User: The target is a DUF4258 domain-containing protein: MVIMSIILKITKHADDKRRLEGISINQIKTAIKRGSIIKQTDGYLAHYSYIKVAYKKIGKGVYKIKTVFVD

The starting design is an antibody Fv: VH: QVQLVQSGAEVKKPGESVKVSCKASGYTFTSYSLHWVRQAPGQGLEWMGWIFPEFDIKQYNEKFKGRVTITADKSTSTAYMELSSLRSEDTAVYYCARTQRGLKYWGQGTTVTVSS VL: DIQMTQSPSSLSASVGDRVTITCKASQNIDNGAAWYQQKPGKAPKLLISSVNNLQSGVPSRFSGSGSGTDFTLTISSLQPEDFATYFCQQRLIKPGTFGQGTKVEIK

The predicted pose of the binder on its target:
């Protein structure tokens, strides 16, 4: 499935971390749409493969990416 | 060099709790997930849960029904796994492991024996 | 939960033999397979991540292949030090389940 229809609002922190770990925007989108989703106190954590994405929903199809890390 | 050093062996009775420590060194403790995996005698590997210390993000295997608590002390670079209401089937070697696209670095293991 | 079924559960082989261990996931895990080696009394050692990404320091006789639901660990020429138990793990979604293990015994 191509997951290109959602919009990511990526914080500077998250963008720095994803670049450091070599994680693409498409991998972040895939994790949100296809991963295991865990509700957190103030958002969600998506897990897909070795990628974890902490995010909030801020609109229909719009996601604020708080951080990204490798597992 | 990345090292995970675990606390020593424990002998417990049914109904008690055990808390195993895992002290990390050689890397930035808060930047990687730390997992707990156990292995009963002669058995395979069983994932118990994980923690990401930077944000205290954690998840547990539902098999344990709330008996597992995983914590981290960032000031000492130490993670803890506590298992409560121990049963004889909890006899196992308990490992902590740090991820890097898989469980790349493992502690030496902590043997927990639960017997009456 | 995603089940990981390894086969065979054990095997015996001679030094120099080609050894193949398979792992089948109960549902599609894309490329989310990892392989571990464990020797008696020791912690597991990561051999291969993401199906076919050989870890640093792991001999080139080890290789991995597959995608989707079917995955294979191959040892091209078995050595005496390869006597161990091998585990697959799916890492696509939680819980990251392990296969039951395959014990490799050297004749």
């Amino acid at each position: 499935m191509v997951i290109m229809s959602i919009i990511l609002k990526i914080t500077k922190h998250a963008d720095d971390k994803r670049r450091l770990e070599g994680i693409s925007i498409n991998q972040i989108k895939t994790a949100i749409k296809r991963g295991s989703i865990i509700k957190q106190t103030d958002g969600y954590l998506a897990h897909y493969s070795y990628i974890k994405v902490a995010y909030k929903k801020i609109g229909k199809g719009v996601y604020k990416i708080k951080t990204v890390f490798v597992d | 060099q990345v090292q995970l050093v675990q606390s020593g062996a424990e002998v417990k009775k049914p109904g008690e709790s055990v808390k195993v420590s895992c002290k990390a060194s050689g890397y930035t403790f808060t930047s990687y997930s730390l997992h707990w995996v156990r292995q009963a005698p002669g058995q395979g590997l069983e994932w118990m849960g994980w923690i990401f210390p930077e944000f205290d993000i954690k998840q547990y295997n539902e098999k344990f029904k709330g008996r597992v608590t995983i914590t981290a002390d960032k000031s000492t670079s130490t993670a803890y796994m506590e298992l409560s209401s121990l049963r004889s089937e909890d006899t196992a070697v308990y490992y902590c492991a740090r991820t890097q696209r898989g469980l790349k670095y493992w502690g030496q293991g902590t043997t927990v024996t639960v017997s009456s | 939960d995603i089940q990981m079924t390894q086969s065979p559960s054990s095997l015996s082989a001679s030094v120099g033999d080609r050894v193949t261990i398979t792992c089948k996931a109960s549902q599609n895990i894309d490329n989310g397979a990892a392989w571990y080696q464990q020797k008696p009394g020791k912690a597991p050692k990561l051999l291969i991540s993401s199906v076919n990404n050989l870890q640093s320091g792991v001999p080139s006789r080890f290789s991995g292949s597959g995608s989707g639901t079917d995955f294979t660990l191959t040892i091209s020429s078995l050595q005496p030090e390869d006597f161990a138990t091998y585990f697959c793990q799916q890492r696509l979604i939680k819980p990251g389940t392990f296969g039951q293990g395959t014990k490799v015994e050297i004749k």

How does it sit?

Advisor: All structures and binding outcomes here are computed predictions, not measurements. Numbering is sequential along each chain. Heavy-chain Ser33 and His35 hydrogen-bond to the target's terminal Asp71, while light-chain Arg91 and Lys94 form salt bridges with it. CDR-H2 covers target Leu45, Lys52 and Phe69, and CDR-L3 runs along target His47 to Ser49.

User: What does heavy-chain Arg101→Met/light-chain Arg91→Tyr do to affinity?

Advisor: Predicted affinity holds steady. Met101 in CDR-H3 keeps target Tyr50 and adds Val70. In CDR-L3, Tyr91 gives up Asp71 but packs against target Ser49 and Tyr50, hydrogen-bonding to the latter. Light-chain Lys94 also loses its salt bridge. Gains may offset losses, and the starting design remains the baseline.

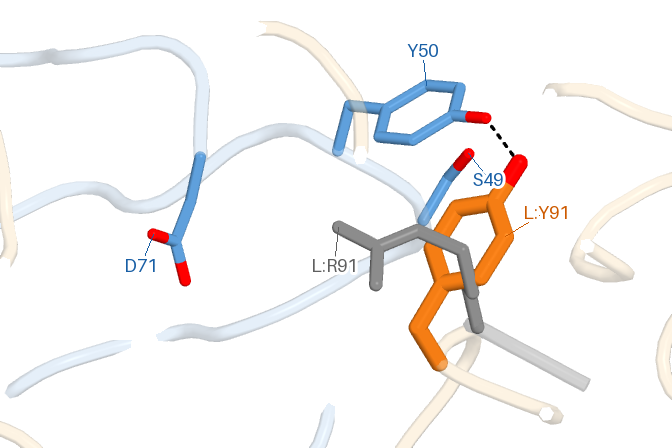
Light-chain Arg91→Tyr near target Ser49, Tyr50 and Asp71, with the old side chain gray, the new one orange and target residues blue. In every panel, a dashed line is a polar contact in that particular model; the text goes by what most predictions agree on, which may be fewer bonds.

User: Does heavy-chain Phe52→Val/light-chain Asp30→Arg make a better or worse binder?

Advisor: A worse one, by prediction. Phe52 in CDR-H2 rests on target Phe69, and Asp30 in CDR-L1 hydrogen-bonds to target Tyr48. The variant has no reliable placement, so the lost ring and the reversed charge both remain suspects.

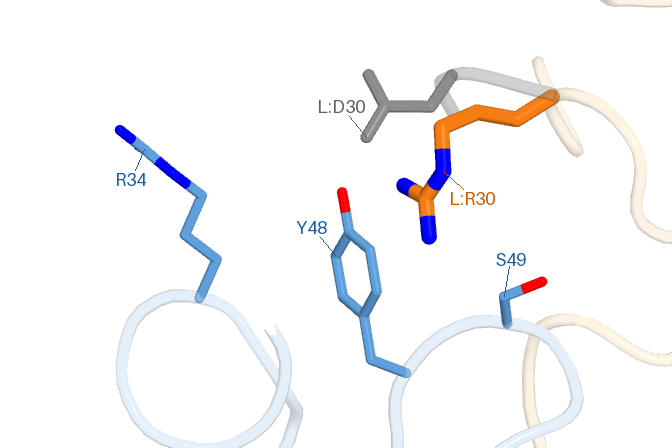
Light-chain Asp30→Arg near target Arg34, Tyr48 and Ser49.

User: How would binding shift with heavy-chain Thr99→Arg?

Advisor: It is predicted to weaken. Thr99 in CDR-H3 lies against target Asp71. Arginine might seem a natural partner, but no dependable pose emerges, perhaps because it is too bulky here.

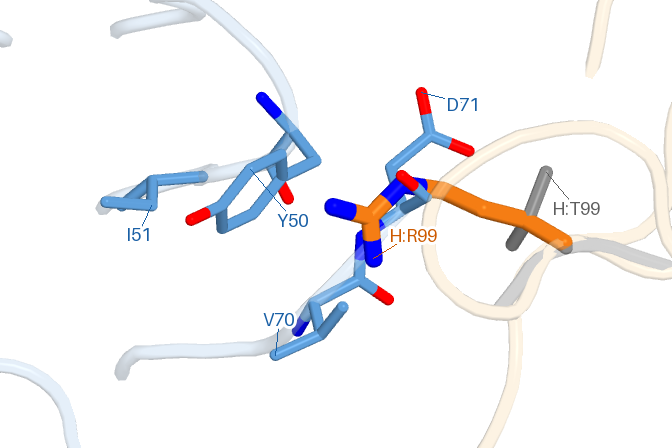
Heavy-chain Thr99→Arg, laid onto the earlier design's pose, near target Tyr50, Ile51, Val70 and Asp71.

User: Describe the effect of heavy-chain Gln100→Tyr/light-chain Lys94→His.

Advisor: Predicted affinity rises, making this the baseline. Gln100 has no lasting contact, whereas Tyr100 hydrogen-bonds to target Glu21 and packs against Val70. His94 sacrifices the Asp71 salt bridge but replaces a like-charge encounter with target Lys52 by a hydrogen bond. Heavy-chain Arg101 also gains a backbone bond to Asp71. Either substitution could be responsible.

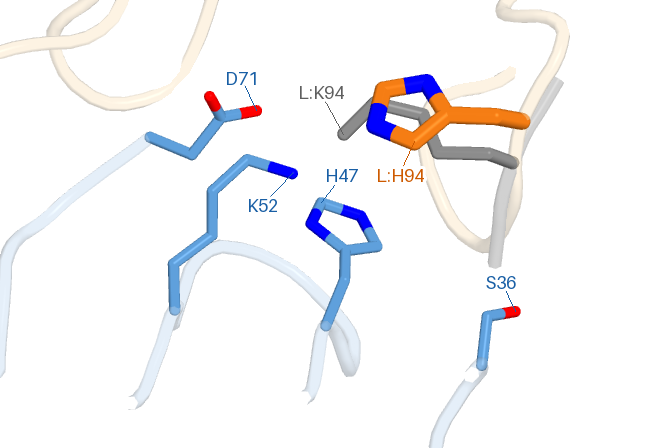
Light-chain Lys94→His near target Ser36, His47, Lys52 and Asp71.

User: Is heavy-chain Phe52→Tyr better or worse?

Advisor: Neither; predicted binding stays comparable. The ring still touches target Thr67 and Phe69, and the hydroxyl's new bond to Lys17 apparently adds little. The baseline keeps phenylalanine.

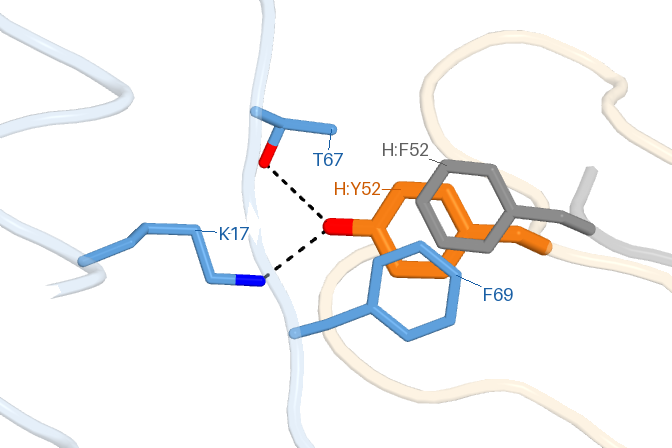
Heavy-chain Phe52→Tyr near target Lys17, Thr67 and Phe69.

User: How would binding respond to heavy-chain Phe52→Tyr/Thr99→Ala?

Advisor: It is expected to strengthen, and both substitutions join the baseline. Tyr52 now hydrogen-bonds to target Thr67 as well as Lys17, while Ala99 still touches Asp71. Since tyrosine alone changes little, the smaller residue at 99 probably helps, by itself or in combination, perhaps by easing crowding.

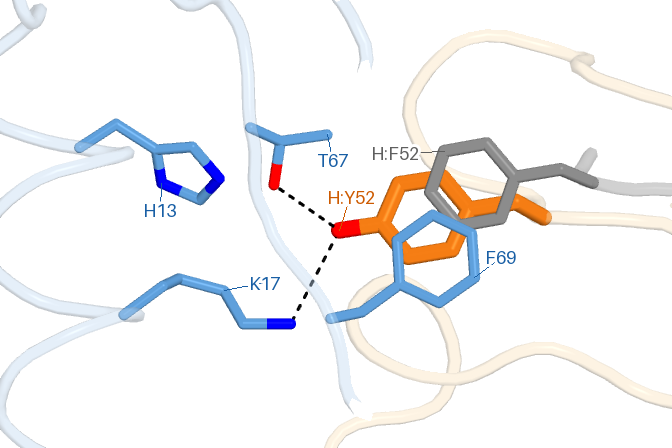
Heavy-chain Phe52→Tyr near target His13, Lys17, Thr67 and Phe69.

User: What happens to affinity with heavy-chain Ser33→Phe?

Advisor: Predicted affinity rises, and the baseline takes Phe33. This CDR-H1 position trades its hydrogen bond with Asp71 for broad packing across target Lys52, Phe69, Val70 and Asp71. Heavy-chain Phe55 also reaches Phe69, and light-chain His94 gains a backbone bond to target Ser36. Heavy-chain Ser31, Tyr32 and Tyr52 lose hydrogen bonds to target Lys17 or Glu21, so burying this largely nonpolar patch seems worth more than those bonds.

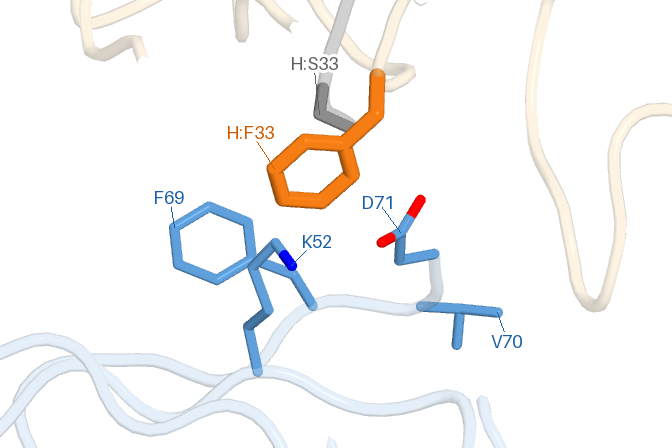
Heavy-chain Ser33→Phe near target Lys52, Phe69, Val70 and Asp71.

User: Would heavy-chain Arg101→Lys/light-chain Asp30→Asn give a better or worse binder?

Advisor: Neither, in the predictions, so the baseline stands. Lys101 retains target Tyr50 and the backbone bond to Asp71, and adds Val70. Asn30 loses the salt bridge that Asp30 now makes with target Arg34, but preserves the hydrogen bond to Tyr48.

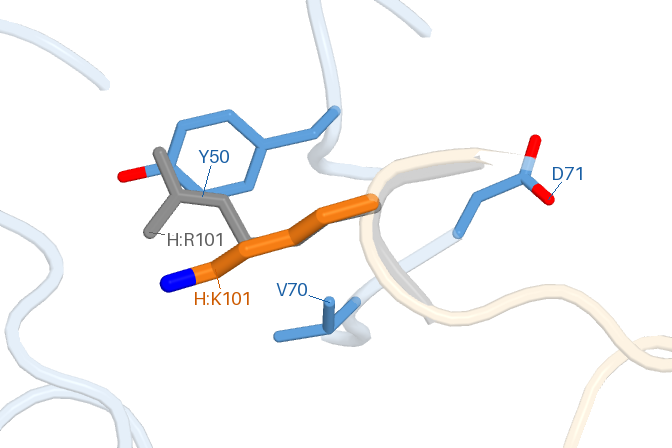
Heavy-chain Arg101→Lys near target Tyr50, Val70 and Asp71.

User: How would heavy-chain Tyr52→Asp shift binding?

Advisor: It is predicted to weaken sharply. Tyrosine packs against target Phe69, which aspartate only grazes, and heavy-chain Phe33 loses target Val70. A short, charged side chain is probably a poor substitute in this aromatic cluster.

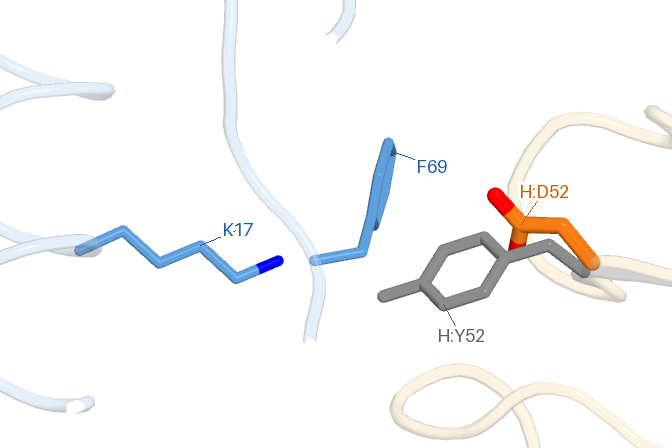
Heavy-chain Tyr52→Asp near target Lys17 and Phe69.

User: Describe the effect of light-chain Arg91→Tyr alone.

Advisor: Predicted affinity falls steeply. Tyr91 keeps the backbone bond to target His47 and packs against Ser49 and Tyr50, but the salt bridge and hydrogen bond to Asp71 disappear. The first round tolerates this substitution alongside heavy-chain Met101, with a hydrogen bond to Tyr50 that is absent here. Light-chain Lys94 has also since been replaced, so the cost seems to depend on context.

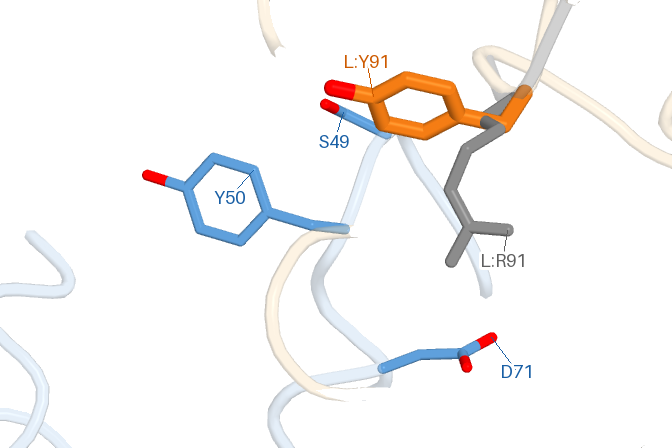
Light-chain Arg91→Tyr near target Ser49, Tyr50 and Asp71.

User: Is heavy-chain Ala99→His/light-chain Arg91→Asn better or worse?

Advisor: Far worse, as modelled, with no trustworthy pose. Both original residues touch target Asp71. Histidine may crowd it and asparagine cannot form a salt bridge, but their effects cannot be separated.

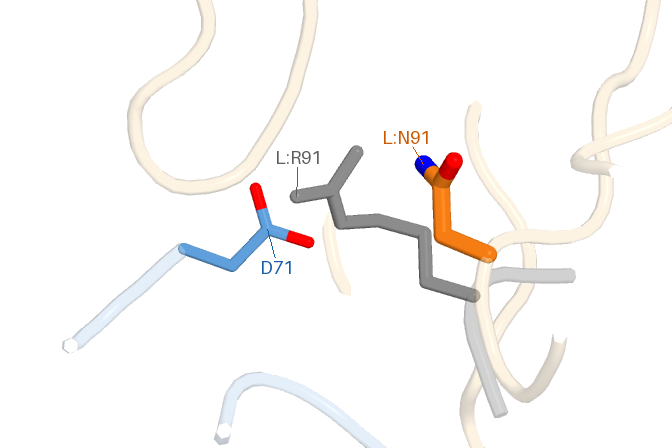
Light-chain Arg91→Asn near target Asp71.

User: How would binding change with heavy-chain Arg101→Ala?

Advisor: It is not expected to shift, and the baseline keeps arginine. Alanine still touches target Tyr50 and preserves the backbone bond to Asp71, suggesting that the long, charged side chain is dispensable.

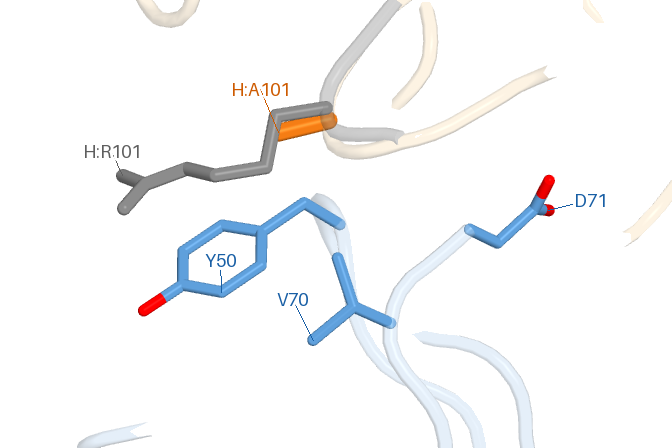
Heavy-chain Arg101→Ala near target Tyr50, Val70 and Asp71.

User: What does heavy-chain Arg101→Asn/light-chain Arg91→Ser do to affinity?

Advisor: Predicted affinity falls. Asn101 keeps arginine's contacts, but Ser91 holds only the backbone bond to target His47 and loses Asp71. Given the tolerance at 101, serine is the likelier cause.

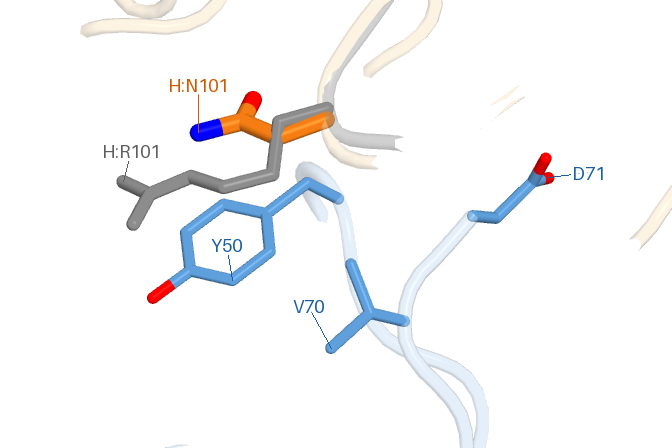
Heavy-chain Arg101→Asn near target Tyr50, Val70 and Asp71.

User: Is light-chain Asp30→Asn alone better or worse?

Advisor: Neither; modelled binding stays comparable, and the baseline is unchanged. The hydrogen bond to target Tyr48 survives, and the lost salt bridge to Arg34 apparently matters little.

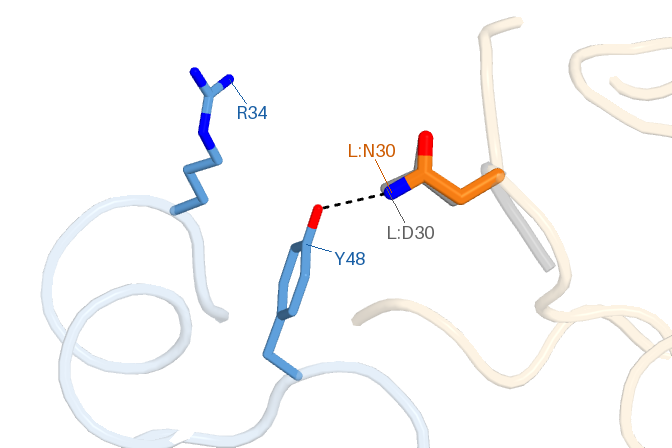
Light-chain Asp30→Asn near target Arg34 and Tyr48.

User: How would light-chain Asp30→Ser/Arg91→Asp shift binding?

Advisor: It is predicted to weaken. Ser30 loses target Arg34 and scarcely reaches Tyr48. Asp91 retains the backbone bond to target His47 but loses Asp71, whose charge it now shares. Both changes may contribute.

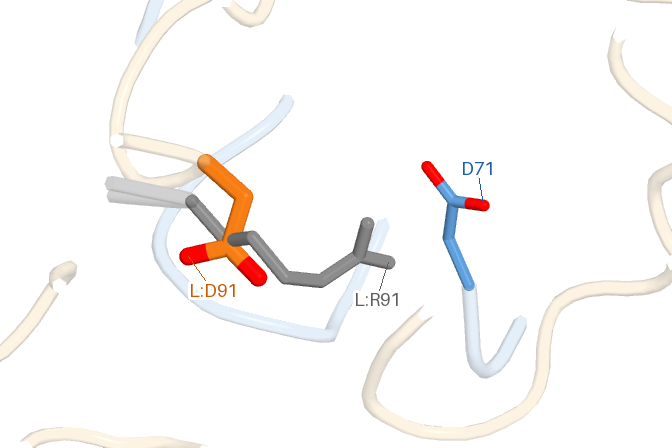
Light-chain Arg91→Asp near target Asp71.

User: Which design comes out best?

Advisor: The baseline from round seven, with heavy-chain Ser33→Phe/Phe52→Tyr/Thr99→Ala/Gln100→Tyr and light-chain Lys94→His. It has a confidently modelled interface and is predicted to bind far better than the start.

Its sequences are: VH: QVQLVQSGAEVKKPGESVKVSCKASGYTFTSYFLHWVRQAPGQGLEWMGWIYPEFDIKQYNEKFKGRVTITADKSTSTAYMELSSLRSEDTAVYYCARAYRGLKYWGQGTTVTVSS VL: DIQMTQSPSSLSASVGDRVTITCKASQNIDNGAAWYQQKPGKAPKLLISSVNNLQSGVPSRFSGSGSGTDFTLTISSLQPEDFATYFCQQRLIHPGTFGQGTKVEIK

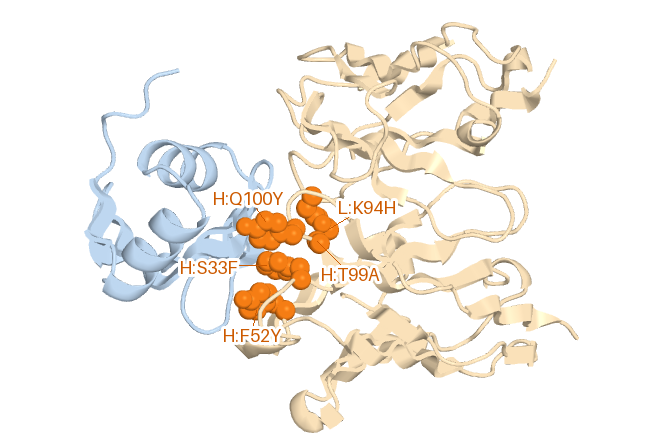
The whole final complex, with the target pale blue, the binder pale orange and side chains that differ from the start as orange spheres.

User: What does this target want from a binder?

Advisor: The predictions favor polar partners for target Asp71, supplied by light-chain Arg91 and heavy-chain His35, with a small residue at heavy-chain 99. They favor aromatic rings at heavy-chain 33 and 52 over the target's Phe69 patch. Heavy-chain Tyr100 and light-chain His94 are favored as a pair, plausibly for reaching target Glu21 and Val70 and removing a positive charge near Lys52.

Heavy-chain 101 tolerates varied side chains, apparently working through its backbone, and light-chain 30 accepts aspartate or asparagine against target Tyr48. The predictions argue against bulk at heavy-chain 99, a short side chain at heavy-chain 52 and, in the improved design, replacing light-chain Arg91.